Designing a minibinder against a dUTPase

The target is deoxyuridine 5'-triphosphate nucleotidohydrolase from Pseudomonadota.

Target sequence: MKMKVMRLPHAEGLPLPAYQTDAAAGFDLVAAIAAETSVTILPGARALIPTGYIFEIPKKMEAQVRPRSGLAIKHGVTVLNSPGTIDADYRGEVSVILINHGNEPFVIARGERIAQMIVAPVTRVKLRETKKIAPTKRGKGGFGSTGIGETPSQASTEAGKSVASVSRKTKTKSPAKKR

Starting binder: GYEEEIDKVMASPAFKKFYRSGQGGSAKELYVEFFEILLKRVRKKYGKLSRDQARELGRLFYKRLKEAAQ

Here is the predicted structure of the unmutated complex.
């Protein structure tokens, strides 16, 4: 699969994003700040860092901006809104919202790898309001309510032989979606 | 080294005026106002800094600012 990328003027001279290994799940994003400047993220502060690229994300896909583990462990720096979802129709510059949970200033220079991007399929659903939700064995029990090791064998035997679902007319409402 | 350039920035008239005008301001406010000036001085005297060198400079400056703002 190919994805188009457009370099903005302030990214001139920066490397095109690339996967570092054949098995890498994401490719690195770099800071497209001016060469003679730096950005400091003080303890507890956050900053919006430009990457200098616009991505044409394929339909039915999203991009996610995720932290780099090295920055997280060494400096307490992460992506504040991780995973930073980027919709397929977004045509603006991708920027990274970094936050410093560490105790020391974190100085960013041009070209530093500040985040990674993952491209993944997106499943969309149509919501249908109901007054009743089908029960399950878990029910309202969150946070490990079934414990460990026990497989509830009864739940699978009732899975039903419902072999065909006939799609039926549904009333669709399309309220304006704010971006 | 870097501590000499920090001393020069903190002794400058601009720094002293800013420090006094707002009850000295917080270490964070002083950092935001003066770190780029400090970085320019260090680059002019010592050349381009690596990422790690720039972070060390930031750490030293912030430590000094916190001590001064007590």

Every structure and every change in binding here comes from computation, not measurement.

Variant 1. We begin with R51F and Y62W. The binder's R51 rests against target E112, and its Y62 against target L42, P43 and P105. This variant is predicted to be a stronger binder, so it becomes the best design so far. F51 covers target A109 and G111 as well as E112, while W62 keeps the tyrosine's partners. Broader aromatic packing probably outweighs a hydrogen bond lost between binder K28 and the target backbone.

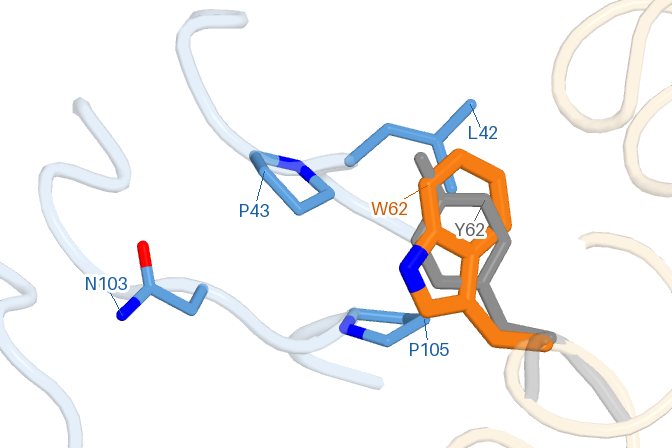
Y62W by target L42, P43 and P105, with the old binder laid onto the new pose, the old side chain gray, the new orange and target residues blue. These views use one predicted model apiece and draw its polar contacts as dashes; some don't hold up in repeat predictions, and the text doesn't count them.

Variant 2. Next come A54L and W62Y. The alanine grazes target V107, and the tryptophan lies on target L42, P43 and P105. With these edits, the complex is expected to form about as readily, and neither is kept. L54 reaches target V107 and A109, Y62 leaves target L42, and binder K28 regains a backbone hydrogen bond as R55 loses one. Gains and losses may cancel.

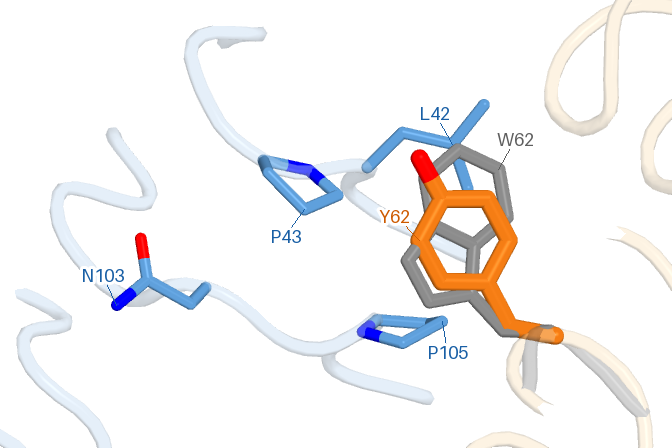
W62Y beside target L42, P43 and P105.

Variant 3. Now take K28Y, L39M, F51R and W62Y. K28 and W62 share target L42, L39 brushes target S38, and F51 covers target A109, G111 and E112. The predicted consequence is weakened binding. Y28 adds target A45, but R51 only skims target E112, and binder R43 stops packing against target E36. Losing the phenylalanine is a plausible cause, though it is one edit among four.

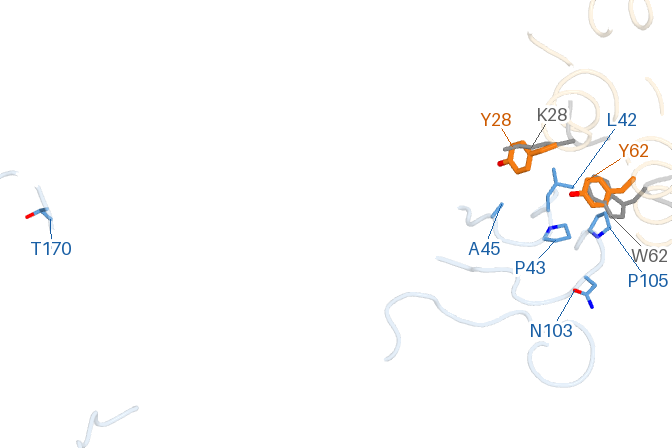
W62Y and K28Y near target L42, P43, A45 and P105.

Variant 4. F51D and R55F replace that same phenylalanine and an arginine that lies against target F106, hydrogen-bonds to the backbone of V107 and forms a salt bridge with E112. In the prediction, this pair underperforms the best design so far. F55 shifts to target H75 and E104, and D51 puts a negative charge beside target E112. Trading attraction for repulsion probably hurts.

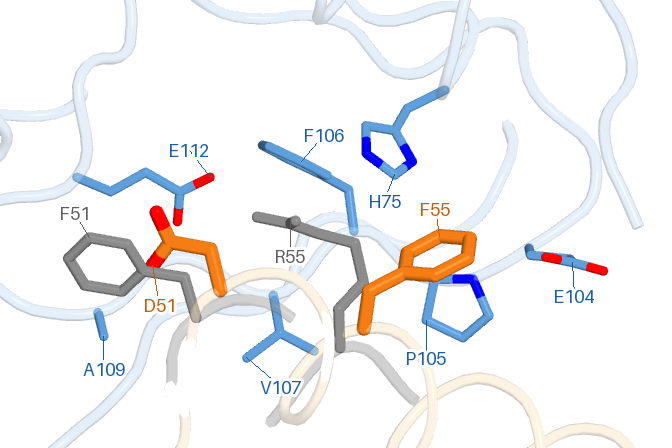
R55F and F51D among target H75, E104, F106 and E112.

Variant 5. Consider Y31D, F35I, E36A and K66S. Y31 hydrogen-bonds to target T40 and nestles against L42 and P105. F35 sits on target V107, binder E36 bonds to target S38, and K66 has no lasting partner. This variant is computed to be a far weaker binder. No reliable placement emerges, so we can only suspect that the hydrophobic surface needs those aromatic rings.

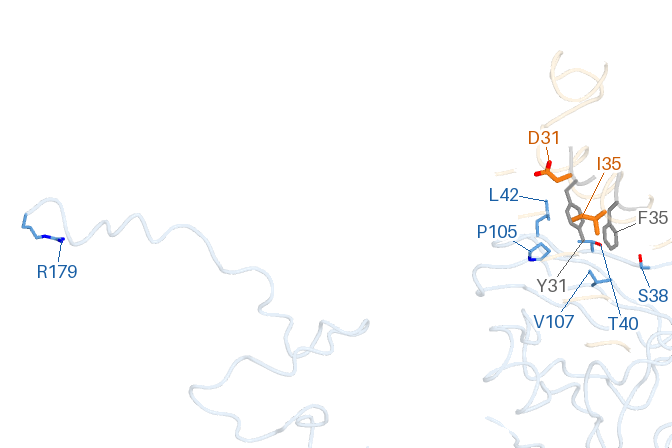
Y31D and F35I with target T40, L42, P105 and V107.

Variant 6. Here we have E36Q, R43T, F51R and R59T. In that order, the old residues meet the target at S38, E36, the A109 to E112 loop, and E104. If the binder takes these edits, its complex is predicted to form less readily. Q36 and T59 keep their partners, but T43 loses hold. R51 gains a salt bridge to target E112 while giving up A109 and G111, and that bridge apparently cannot repay the combined losses.

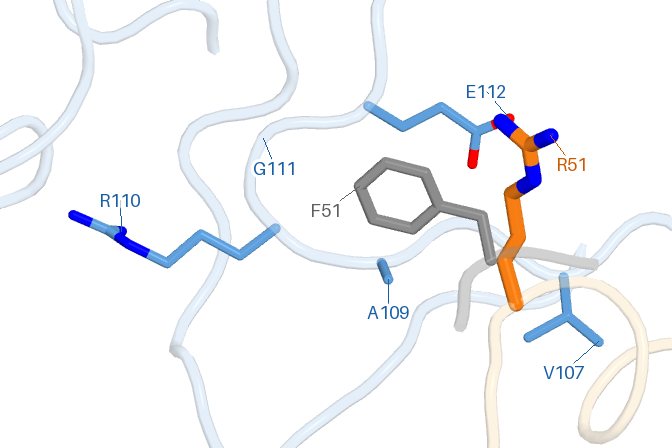
F51R by target A109, G111 and E112.

Variant 7. F35Y, E36H, L39M and R43E all fall on the binder's third helix, where the old residues face target V107, S38 and E36. The modelled consequence is greatly weakened binding, with no dependable bound structure. Placing glutamate where arginine pairs with target E36 could cause repulsion, but the other edits may matter too.

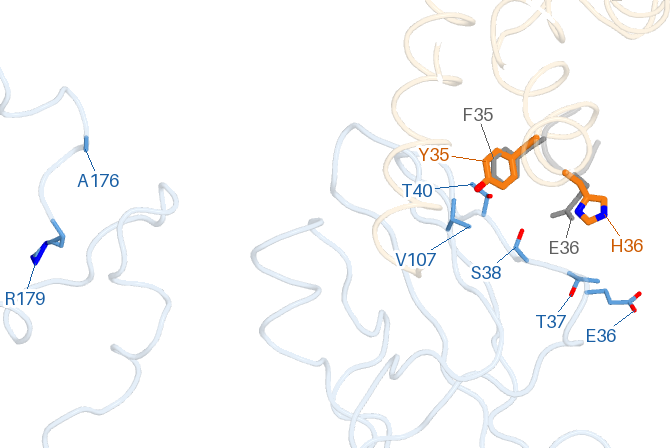
F35Y and E36H with target E36, S38, T40 and V107.

Variant 8. Turn to E29A and R59V. E29 makes no steady contact, while R59 leans on target E104. This pair is predicted to outperform the best design so far, and we carry both edits forward. A29 still has no partner and V59 still meets target E104, so the contacts don't explain the gain.

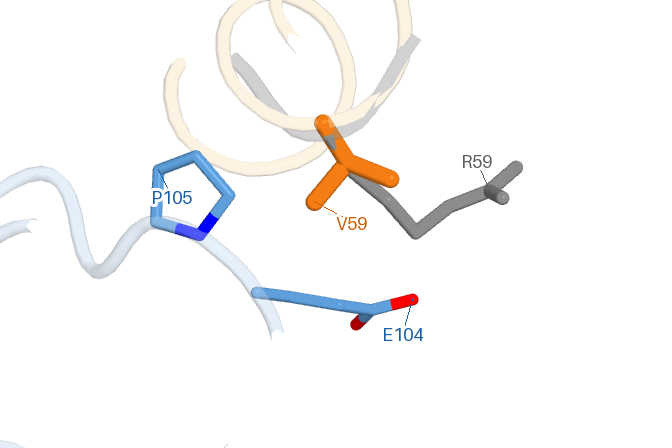
R59V next to target E104 and P105.

Variant 9. F35D and R55A change two residues that meet target V107, the arginine also engaging target F106 and E112. We get a much weaker predicted binder, with no trustworthy docking position. The likely trouble is that aspartate suits a valine surface poorly, and alanine cannot supply arginine's polar bonds.

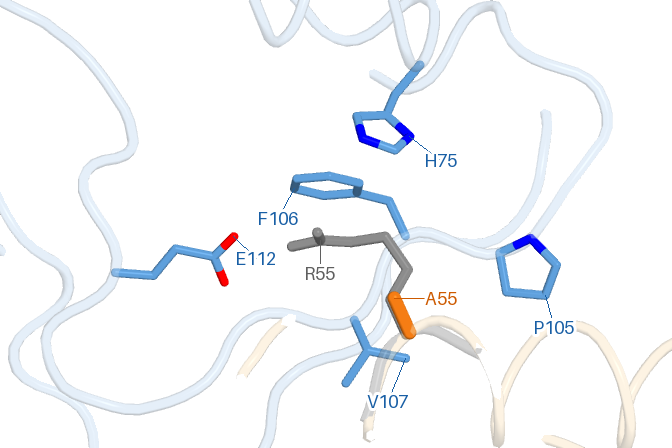
R55A, laid onto the earlier design's pose, by target F106, V107 and E112.

Variant 10. What about V32E and R55L? V32 just brushes target L42, and R55 holds target F106, V107 and E112. With these edits, the complex is expected to form less readily. L55 keeps the packing on target F106 but neither polar bond, and binder F51 moves from target A109 to F106. This suggests that packing alone is insufficient at position 55, although E32, a charge near target L42, may share the blame.

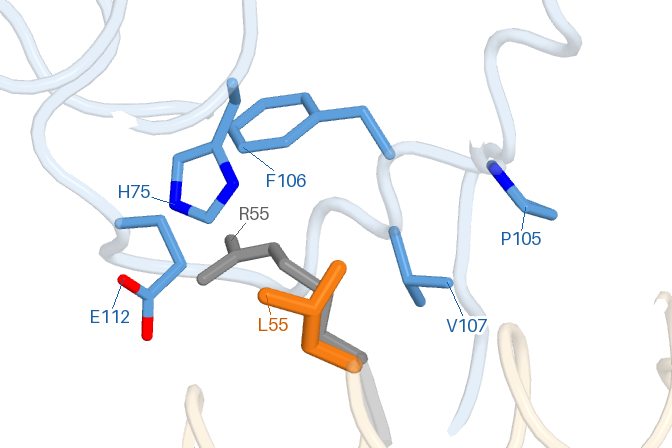
R55L beside target F106, V107 and E112.

Variant 11. The edits are E36G, R43L, A54E and R55P. Binder E36 bonds to target S38 and binder R43 to the backbone of target E36, while A54 and R55 flank target V107. The computed consequence is severely weakened binding. No convincing complex appears. Glycine and proline both tend to destabilize helices, which may compound the removal of hydrogen-bonding side chains.

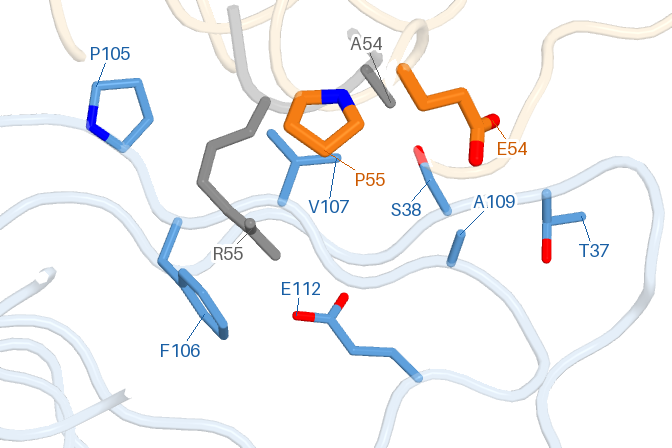
R55P and A54E with target F106, V107, A109 and E112.

Variant 12. F51E and R55V alter both binder residues that contact target E112. This variant is predicted to fall far behind the best design so far. Its position on the target is uncertain, but adding an acid and removing a base plausibly makes a poor match for that glutamate.

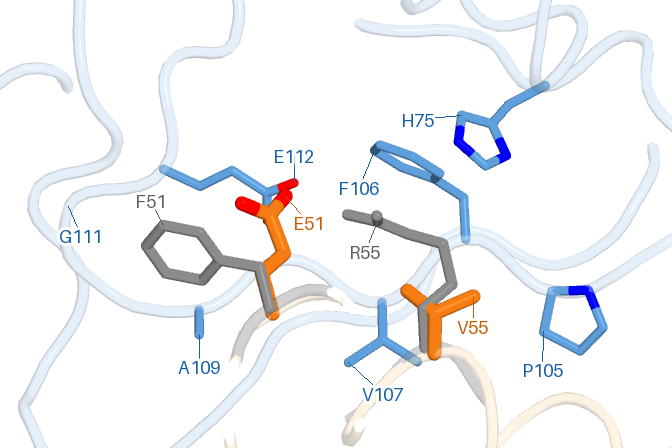
R55V and F51E, laid onto the earlier design's pose, by target V107, A109 and E112.

Variant 13. Now we try A11S, R43K, F51K and R55K. A11 has no steady partner, R43 meets target E36, and F51 and R55 converge on target E112. The result is a far weaker binder in the prediction. Yet K43 and K55 retain the arginines' polar bonds, and K51 bonds to the backbone of target G111. Packing on target A109 and G111 goes, as does a hydrogen bond to the backbone of target S38, but the contacts hardly explain so large a drop.

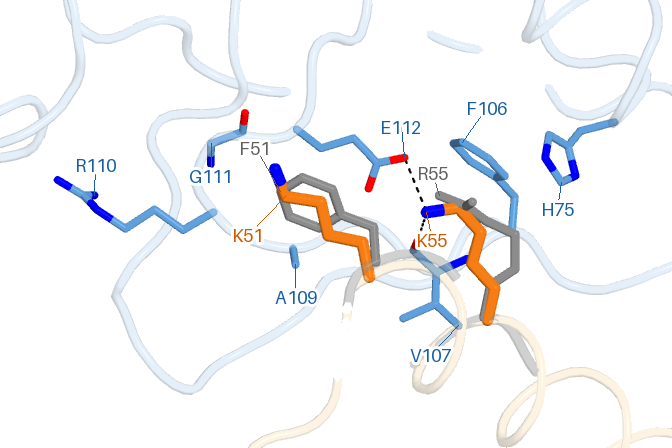
R55K and F51K among target V107, G111 and E112.

Variant 14. L39P and A54L replace residues that lightly touch target S38 and V107, respectively. The modelled complex forms about as readily, so neither edit is kept. L54 settles against target V107, P39 loses contact, and binder E36 and R43 lose their hydrogen bonds to the target backbone. Better packing may offset a helix disturbed by proline.

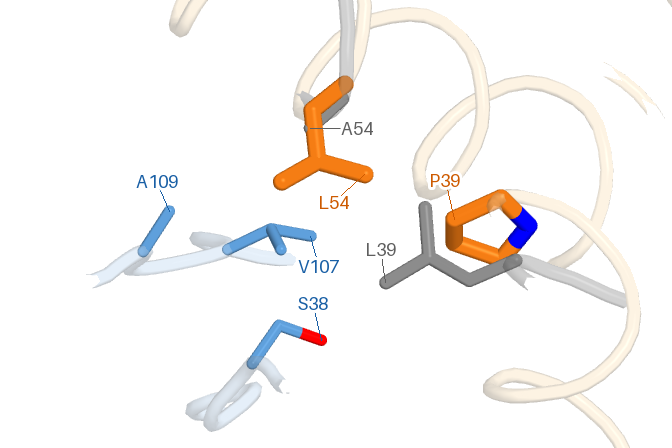
A54L and L39P near target S38, V107 and A109.

Variant 15. Take K28A, V32M, L39E and A54L. K28 rests on target L42, while the others only graze target L42, S38 and V107, respectively. The predicted consequence is strengthened binding, and all four edits are kept. M32 takes over target L42 as A28 recedes, E39 replaces binder E36 in bonding to target S38, and L54 presses on target V107. Firming up loose contacts probably helps, though no single edit can claim the credit.

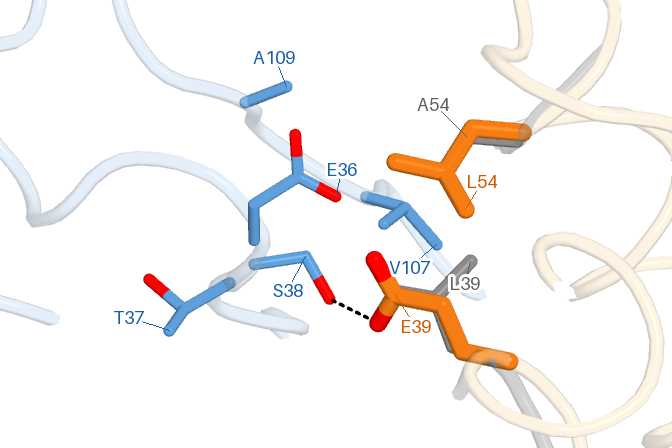
L39E and A54L by target S38, V107 and A109.

Variant 16. Y2F and G22N sit in the binder's first helix and a loop, and neither old residue steadily touches the target. The pair is predicted to roughly match the best design so far, and is not kept. The new residues make no lasting contact either, which likely explains the tie.

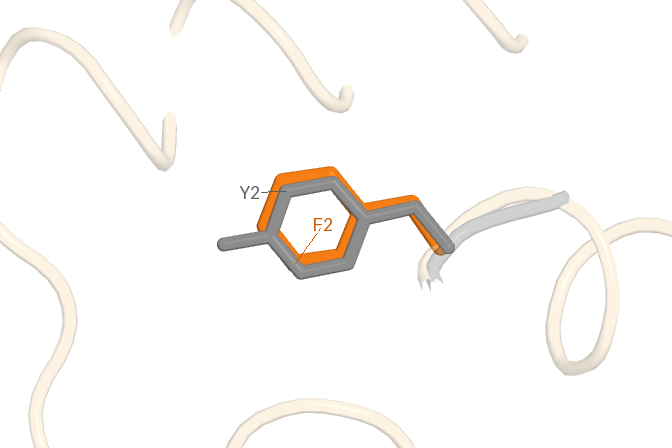
Y2F, with no target residue close enough to draw.

The overall best is variant 15, carrying K28A, E29A, V32M, L39E, R51F, A54L, R59V and Y62W. It is predicted to bind far better than the start, through a confidently modelled interface.

Final binder: GYEEEIDKVMASPAFKKFYRSGQGGSAAALYMEFFEILEKRVRKKYGKLSFDQLRELGVLFWKRLKEAAQ

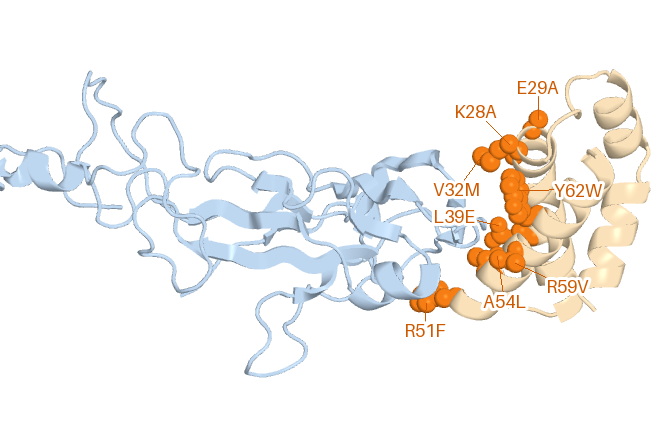
The whole final complex, with the target pale blue, the binder pale orange and side chains that differ from the start as orange spheres.

So what does this target want? The predictions favor aromatic and hydrophobic side chains from the binder's third and fourth helices. Y31, M32 and W62 surround target L42, the two rings also covering P105. F35 and L54 share target V107, and F51 spreads over target A109, G111 and E112. A small valine at binder position 59 suffices against target E104.

They also favor well-placed polar groups: binder Y31 to target T40, E39 to target S38, and R55 to target E112 and the V107 backbone. Avoid replacing R55 or F35, or exchanging F51 for a charged residue. Every variant that does so has weaker predicted binding, though each carries other edits too.